Q: The target is a monooxygenase from Alphaproteobacteria, with this sequence: MPRDRLEGLFRAAVPEYARVPGLIRKYFTIGDDNRAGGIYLWSSRAAAEAWYNDAWKAGVAKRWGAPANVSYFAVPALVDGQTPDFPAAK

The starting nanobody is: QVQLQESGGGLVQPGGSLRLSCAASGSAFSRNLVGWYRQVPGKERELVATINIARETDFADSARGRFTISRGNAKNTVYLQMNNLKPEDTAVYYCWSISFPSGGDETWGQGTQVTVSS

Modelled complex:
């Protein structure tokens, strides 16, 4: 998929995540290798595990031909910097 | 299990209009990103239009200004209104849906033929 098309798909997906239980924030990511991914901040480990359930994992495996790779990190602190702009304004 | 069924294809003269419909069986269609792709034989499928749950739309350059897309609130349906059709719009049109809670699982319809010819 061309990178511009993937970016458009991500922007279209934004409203779909607004009501996910326990989701605080998601960054839609494209790696330097053009791999699509996500960085999610969850209110709890339980909320994250409810999202990354068996159906979700099966869908990822079907779409990509490989198992989902989920890594968990504790986030003991967070700061929002003073830089005002998100690139491309939203 | 979601299944998509297209309808509304057919033969039309250049400059004419067609309205394609896509009906979903199953539960989650109204919460998916949905849209239409088309395919000319021997070529890859190309995106035509998408509409998300917030009803924001996006179109391929070839369709912008001529096509519109909408979705029914009370129905698991999505519509593609195609106006000012040209011979190059001749293709099989596929309804398409992607579910993010299901890991980006895609669903495709069987396709409906649109032919624009004198």
């Amino acid at each position: 998929m061309p990178r511009d098309r993937l970016e458009g798909l991500f922007r279209a997906a934004v409203p779909e995540y607004a009501r996910v239980p326990g989701l605080i924030r998601k960054y839609f990511t494209i790696g330097d290798d053009n791999r699509a991914g996500g960085i999610y901040l969850w209110s709890s480990r339980a909320a994250a595990e409810a999202w990354y359930n068996d159906a979700w994992k099966a869908g990822v495996a079907k779409r990509w031909g490989a198992p989902a790779n989920v890594s968990y990190f504790a986030v003991p602190a967070l700061v929002d910097g003073q830089t005002p702009d998100f690139p491309a304004a939203k | 299990q979601v299944q998509l069924q297209e309808s509304g294809g057919g033969l039309v003269q250049p400059g004419g209009s067609l309205r394609l419909s896509c009906a979903a069986s199953g539960s989650a269609f109204s919460r998916n990103l949905v849209g239409w792709y088309r395919q000319v034989p021997g070529k890859e499928r190309e995106l035509v239009a998408t509409i998300n749950i917030a009803r924001e739309t996006d179109f391929a350059d070839s369709a912008r200004g001529r096509f519109t897309i909408s979705r029914g609130n009370a129905k698991n349906t999505v519509y593609l209104q195609m106006n000012n059709l040209k011979p190059e719009d001749t293709a099989v049109y596929y309804c398409w849906s992607i579910s993010f809670p299901s890991g980006g699982d895609e669903t495709w319809g069987q396709g409906t033929q649109v032919t624009v010819s004198s």

A: All structures and outcomes here come from computation, with nothing measured in an experiment.

Q: Numbering each chain sequentially, the first step gives the binder tyrosine in place of Ala54 and tryptophan in place of Phe100. What happens?

A: Ala54, in CDR2, rests against the target's Pro15, while Phe100, in CDR3, lies against its Ala13, Glu16 and Tyr17. Computed binding goes down, and no reliable pose emerges. Either larger ring may crowd the helical surface, but their effects cannot be separated. The starting design remains the current lead.

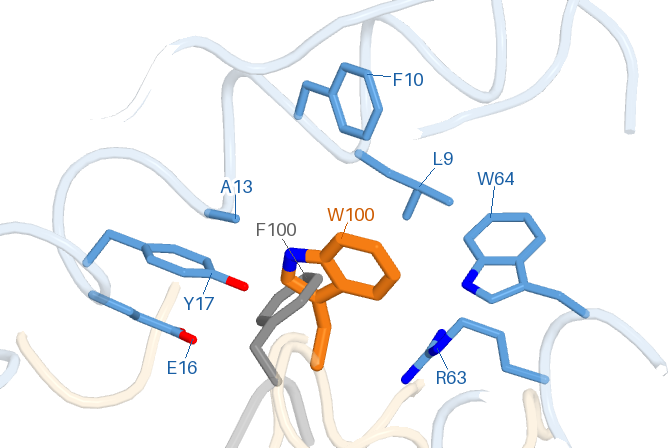
Tryptophan (orange) in place of the binder's Phe100 (gray), with target residues in blue, including Ala13, Glu16 and Tyr17. Only one of the repeated predictions is pictured each time, with dashes for its possible hydrogen bonds; the text goes by what most predictions agree on, which may be fewer bonds.

Q: What about tyrosine in place of both Ile53 and Ile98?

A: Ile53, in CDR2, sits against the target's Pro15 and Glu16, and Ile98, in CDR3, just brushes its Arg63. The pair sends computed binding down and leaves the binder's placement uncertain. Bulk at either position could be responsible.

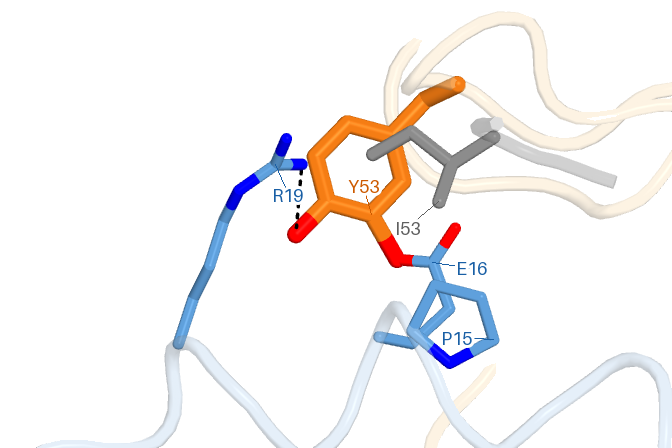
Tyrosine in place of Ile53, beside target Pro15, Glu16 and Arg19.

Q: And leucine in place of Gly103?

A: This CDR3 glycine grazes the target's Trp56, Gly59, Val60 and Arg63. Computed binding goes down, without a dependable model of the complex. Perhaps the loop needs glycine's small size or flexibility to lie along that helix.

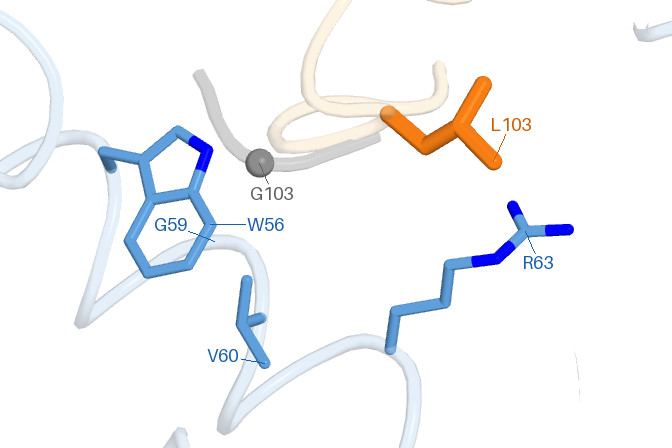
Leucine in place of Gly103, overlaid on the earlier pose, with target Trp56, Gly59, Val60 and Arg63.

Q: How does glutamine in place of Gly104 fare?

A: The backbone of Gly104, also in CDR3, hydrogen-bonds to the target's Arg63. With glutamine, computed binding goes down, and the pose is too uncertain to read. Glycine allows backbone angles that other residues find costly, and this bond may depend on them.

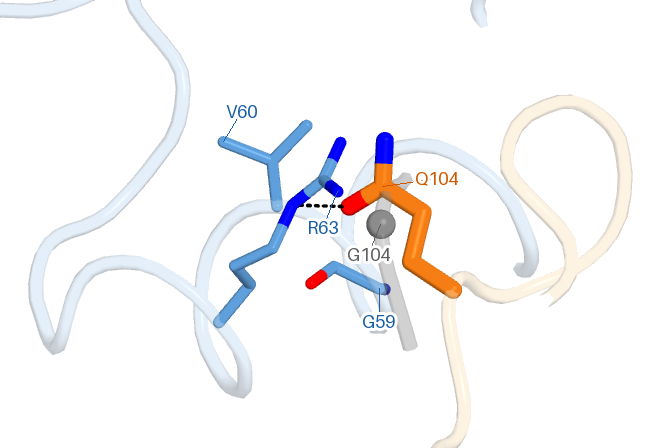
Glutamine in place of Gly104, near target Gly59, Val60 and Arg63.

Q: What does isoleucine in place of Ala28 do?

A: Ala28 is in CDR1 and has no consistent contact with the target. Computed binding goes down, and the variant cannot be placed with confidence. The contacts do not explain this result.

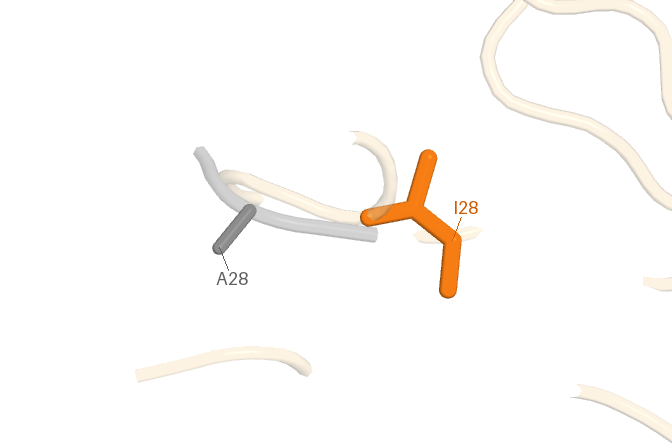
Isoleucine in place of Ala28, overlaid on the earlier pose, with no target residue close enough to draw.

Q: And aspartate in place of Ile98?

A: Ile98 makes only glancing contact with the target's Arg63. Computed binding goes down, with no trustworthy pose. An acid might seem a natural partner for arginine, but isoleucine's branched, nonpolar shape may matter more for supporting CDR3.

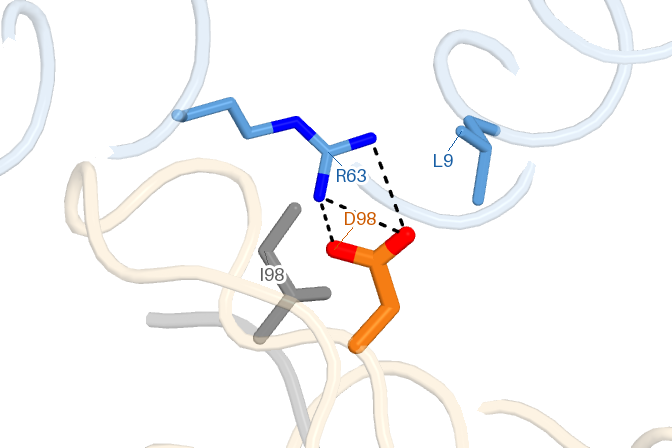
Aspartate in place of Ile98, with target Leu9 and Arg63.

Q: What comes of tyrosine in place of Ile53 together with asparagine in place of Gly103?

A: Ile53 leans on the target's Pro15 and Glu16, and Gly103 skims its helix from Trp56 to Arg63. Computed binding goes down, and the arrangement is unresolved. Crowding at either site is plausible, though neither change is tested alone.

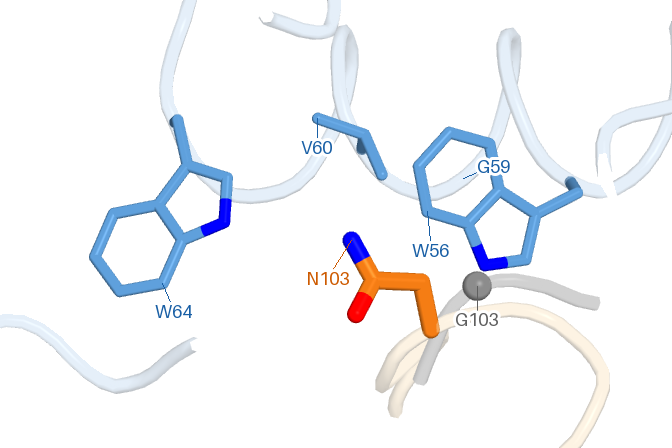
Asparagine in place of Gly103, with target Trp56, Gly59, Val60 and Trp64.

Q: How about histidine in place of Gly104?

A: This is the glycine whose backbone bonds to target Arg63. Histidine takes computed binding down and yields no convincing pose. Since glutamine does likewise, losing glycine is probably the trouble. The starting design is still the current lead.

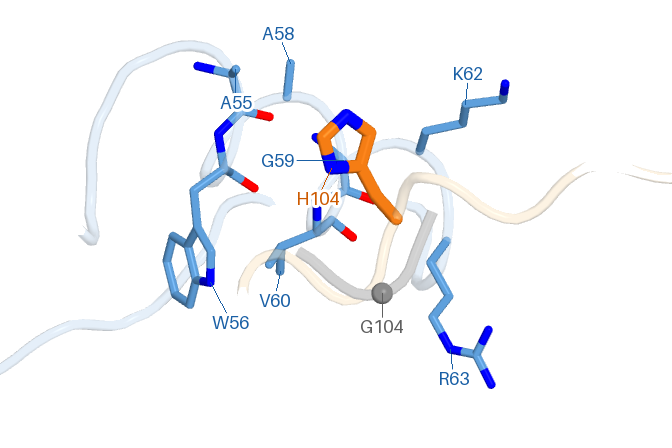
Histidine in place of Gly104, overlaid on the earlier pose, with target residues including Gly59, Val60, Lys62 and Arg63.

Q: The next step puts alanine in place of Val34 and arginine in place of Ser102. What follows?

A: Val34, in CDR1, makes no lasting target contact, while Ser102, in CDR3, lightly touches the target's Ala55, Trp56, Gly59 and Val60. Computed binding goes up, and both changes enter the current lead. Ala34 still lacks a steady contact, Arg102 brushes the same residues as serine, and the binder's Leu33 loses its backbone hydrogen bond to target Glu16. These contacts do not account for the gain, and neither change can take the credit alone.

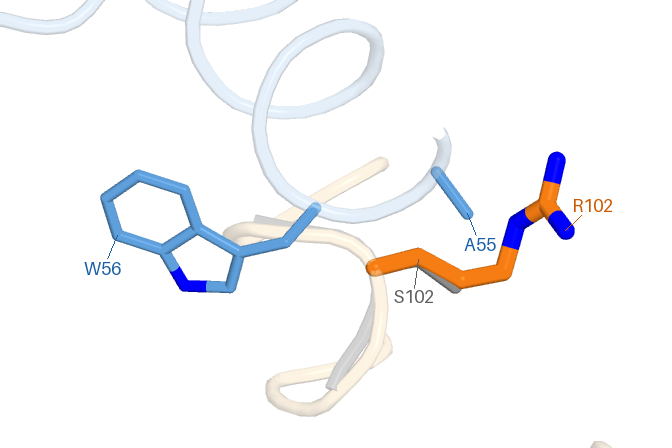
Arginine in place of Ser102, next to target Ala55 and Trp56.

Q: What about lysine in place of Arg31, with tryptophan in place of Gly103?

A: Arg31, in CDR1, grazes the target's Glu16, and Gly103 grazes its Trp56, Gly59, Val60 and Arg63. Against the current lead, computed binding goes down. Lys31 keeps the faint contact, Trp103 presses against the residues glycine only skimmed, and the binder's Leu33 regains its hydrogen bond. However, the pose shifts, suggesting that making room for the ring may compromise the overall fit. The lysine could also contribute.

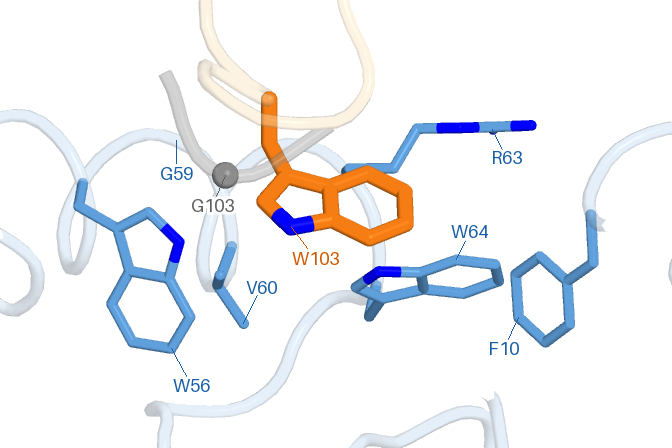
Tryptophan in place of Gly103, among target residues including Trp56, Gly59, Val60 and Arg63.

Q: And aspartate in place of Asn52?

A: Asn52, in CDR2, hydrogen-bonds to the backbone of the target's Ala12. Computed binding goes down sharply, and no reliable pose remains. Asparagine's amide can donate a hydrogen bond to a backbone carbonyl, which the similarly shaped aspartate cannot. That is the likely cost, perhaps compounded by negative charge near target Glu16.

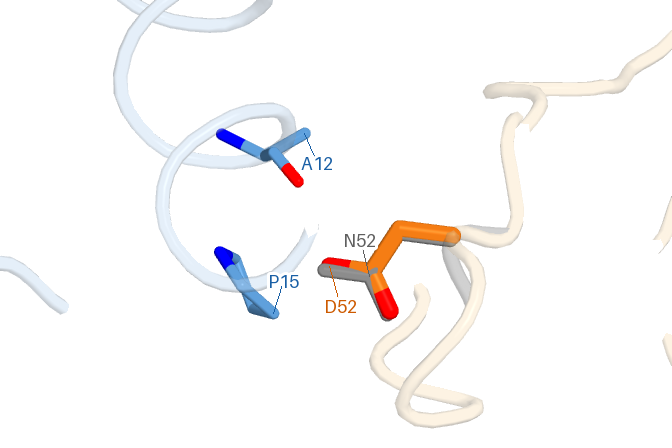
Aspartate in place of Asn52, overlaid on the earlier pose, with target Ala12 and Pro15.

Q: What happens with histidine in place of Asn32?

A: Asn32, in CDR1, just reaches the target's Glu16. Computed binding goes up, so His32 joins the current lead. It touches Glu16 just as lightly, but the backbone of neighboring Leu33 recovers its hydrogen bond to that glutamate. Histidine may help indirectly by adjusting how CDR1 sits.

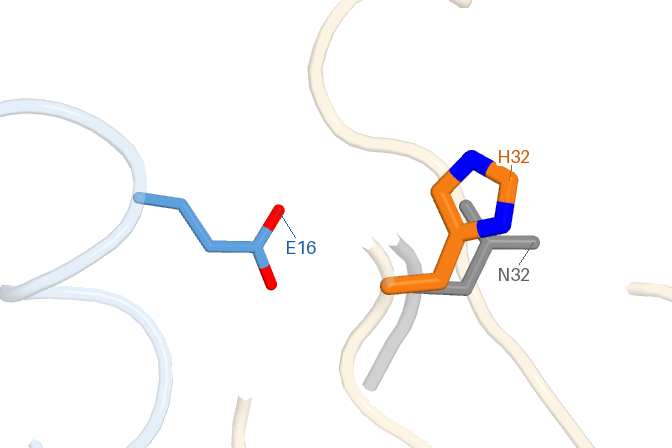
Histidine in place of Asn32, beside target Glu16.

Q: How does aspartate in place of Glu106 fare?

A: Glu106, in CDR3, forms a salt bridge with the target's Arg63. Computed binding goes down. Asp106 has no steady target contact, probably because it is a carbon too short. Elsewhere, the binder's Ile98 settles against Arg63, its Ser99 backbone bonds to that arginine, and its Phe100 trades target Glu16 for Phe10. These additions apparently do not make up for the bridge.

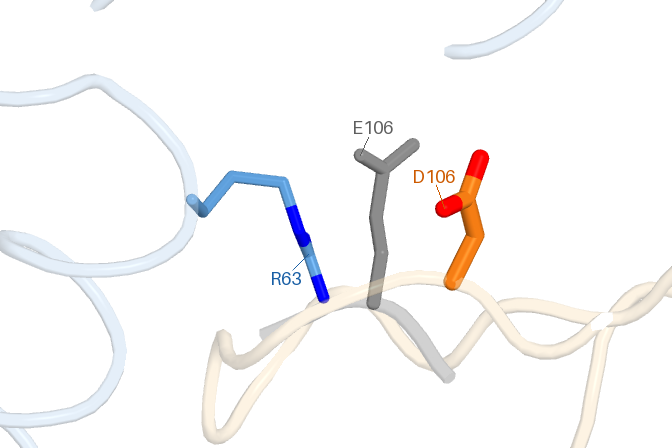
Aspartate in place of Glu106, with target Arg63.

Q: And alanine in place of Pro101?

A: Pro101, in CDR3, rests on the target's Trp51. This change sends computed binding up and is carried into the current lead. Alanine keeps the Trp51 contact, and the binder's Gly103 gains a backbone-to-backbone hydrogen bond with target Val60. Removing proline's ring may free the loop to settle along the helix. The binder's Leu33 loses its bond to target Glu16 again, so that bond does not track the outcomes.

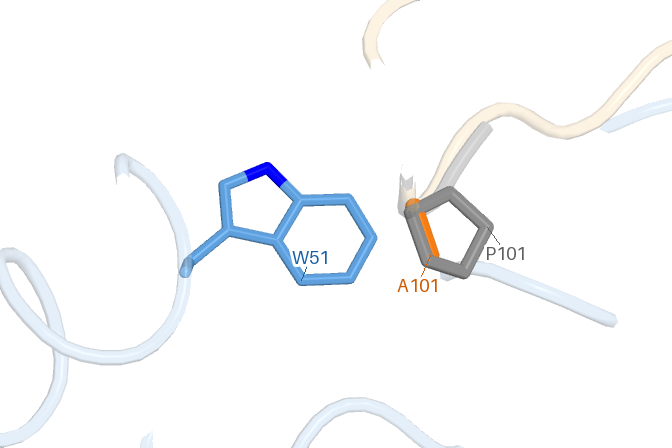
Alanine in place of Pro101, next to target Trp51.

Q: What does isoleucine in place of Glu106 do?

A: In the current lead, Glu106 still pairs with target Arg63. With isoleucine, computed binding goes down. Ile106 merely brushes the arginine, the binder's Trp96 loses its packing against target Leu9, and Gly103 loses its bond to target Val60. Together with the aspartate result, this suggests the position needs both charge and reach.

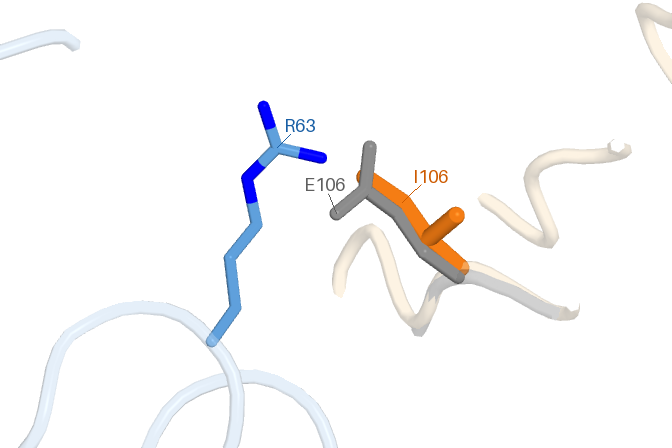
Isoleucine in place of Glu106, with target Arg63.

Q: What about aspartate in place of Glu56?

A: The binder's Glu56, in CDR2, has a marginal contact with the target's Pro15. Computed binding is essentially unchanged, and the current lead keeps glutamate. Asp56 makes the same faint contact, so the acid's length seems to matter little here.

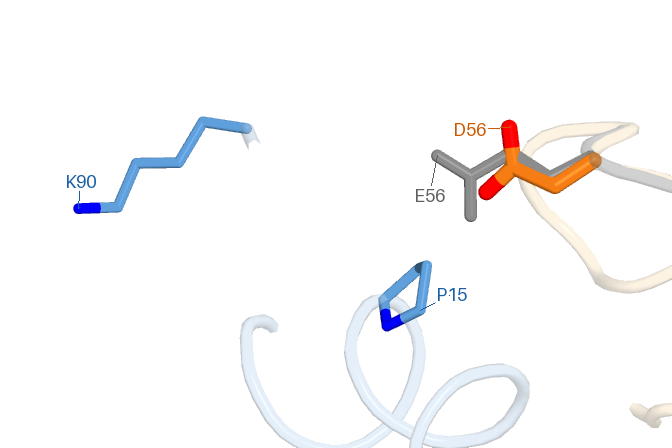
Aspartate in place of Glu56, with target Pro15 and Lys90.

Q: Which design comes out best overall?

A: The one with alanine in place of Val34, arginine in place of Ser102, histidine in place of Asn32 and alanine in place of Pro101. Relative to the start, its computed binding goes up by a wide margin, though the predicted interface is only moderately confident.

Its sequence is: QVQLQESGGGLVQPGGSLRLSCAASGSAFSRHLAGWYRQVPGKERELVATINIARETDFADSARGRFTISRGNAKNTVYLQMNNLKPEDTAVYYCWSISFARGGDETWGQGTQVTVSS

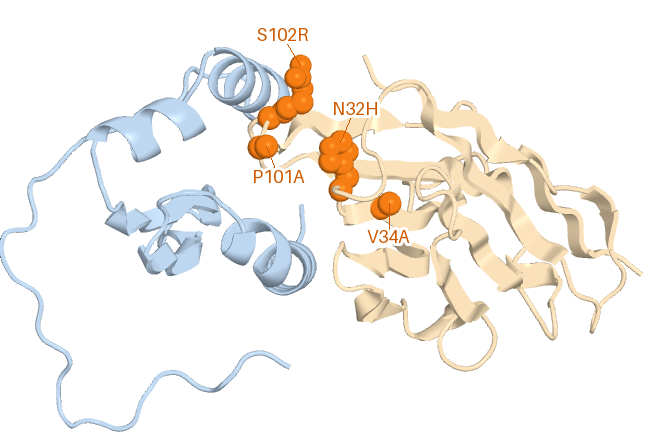
The whole final complex, with the target pale blue, the binder pale orange and the side chains that differ from the start as orange spheres.

Q: What does this target want from a binder?

A: The predictions favor nonpolar side chains against its helices. The binder's aromatic Phe100 covers target Leu9, Ala13, Glu16 and Tyr17, with Trp96 and Ile98 also meeting Leu9. The binder's Ile53 lies on target Pro15, Glu16 and Arg19, and its small Ala54 adjoins Pro15. Its Leu33 and framework Leu47 rest on target Ala12 and Arg5, respectively.

They also favor well-matched polar partners: a hydrogen-bond donor at binder position 52 for the backbone of target Ala12, and a full-length glutamate at 106 for target Arg63. The binder's Asp105 forms a salt bridge with target Lys62, though no step tests it.

In CDR3, the predictions favor alanine over proline at 101 and keeping glycine at 103 and 104. Histidine at 32 and the pairing of Ala34 with Arg102 help too, for less evident reasons. They argue against aspartate at 52 or 98, isoleucine at 28, and shortening or neutralizing Glu106. Every step introducing tyrosine or tryptophan also lowers computed binding, although each involves paired changes, so added bulk deserves caution even where it makes new contacts.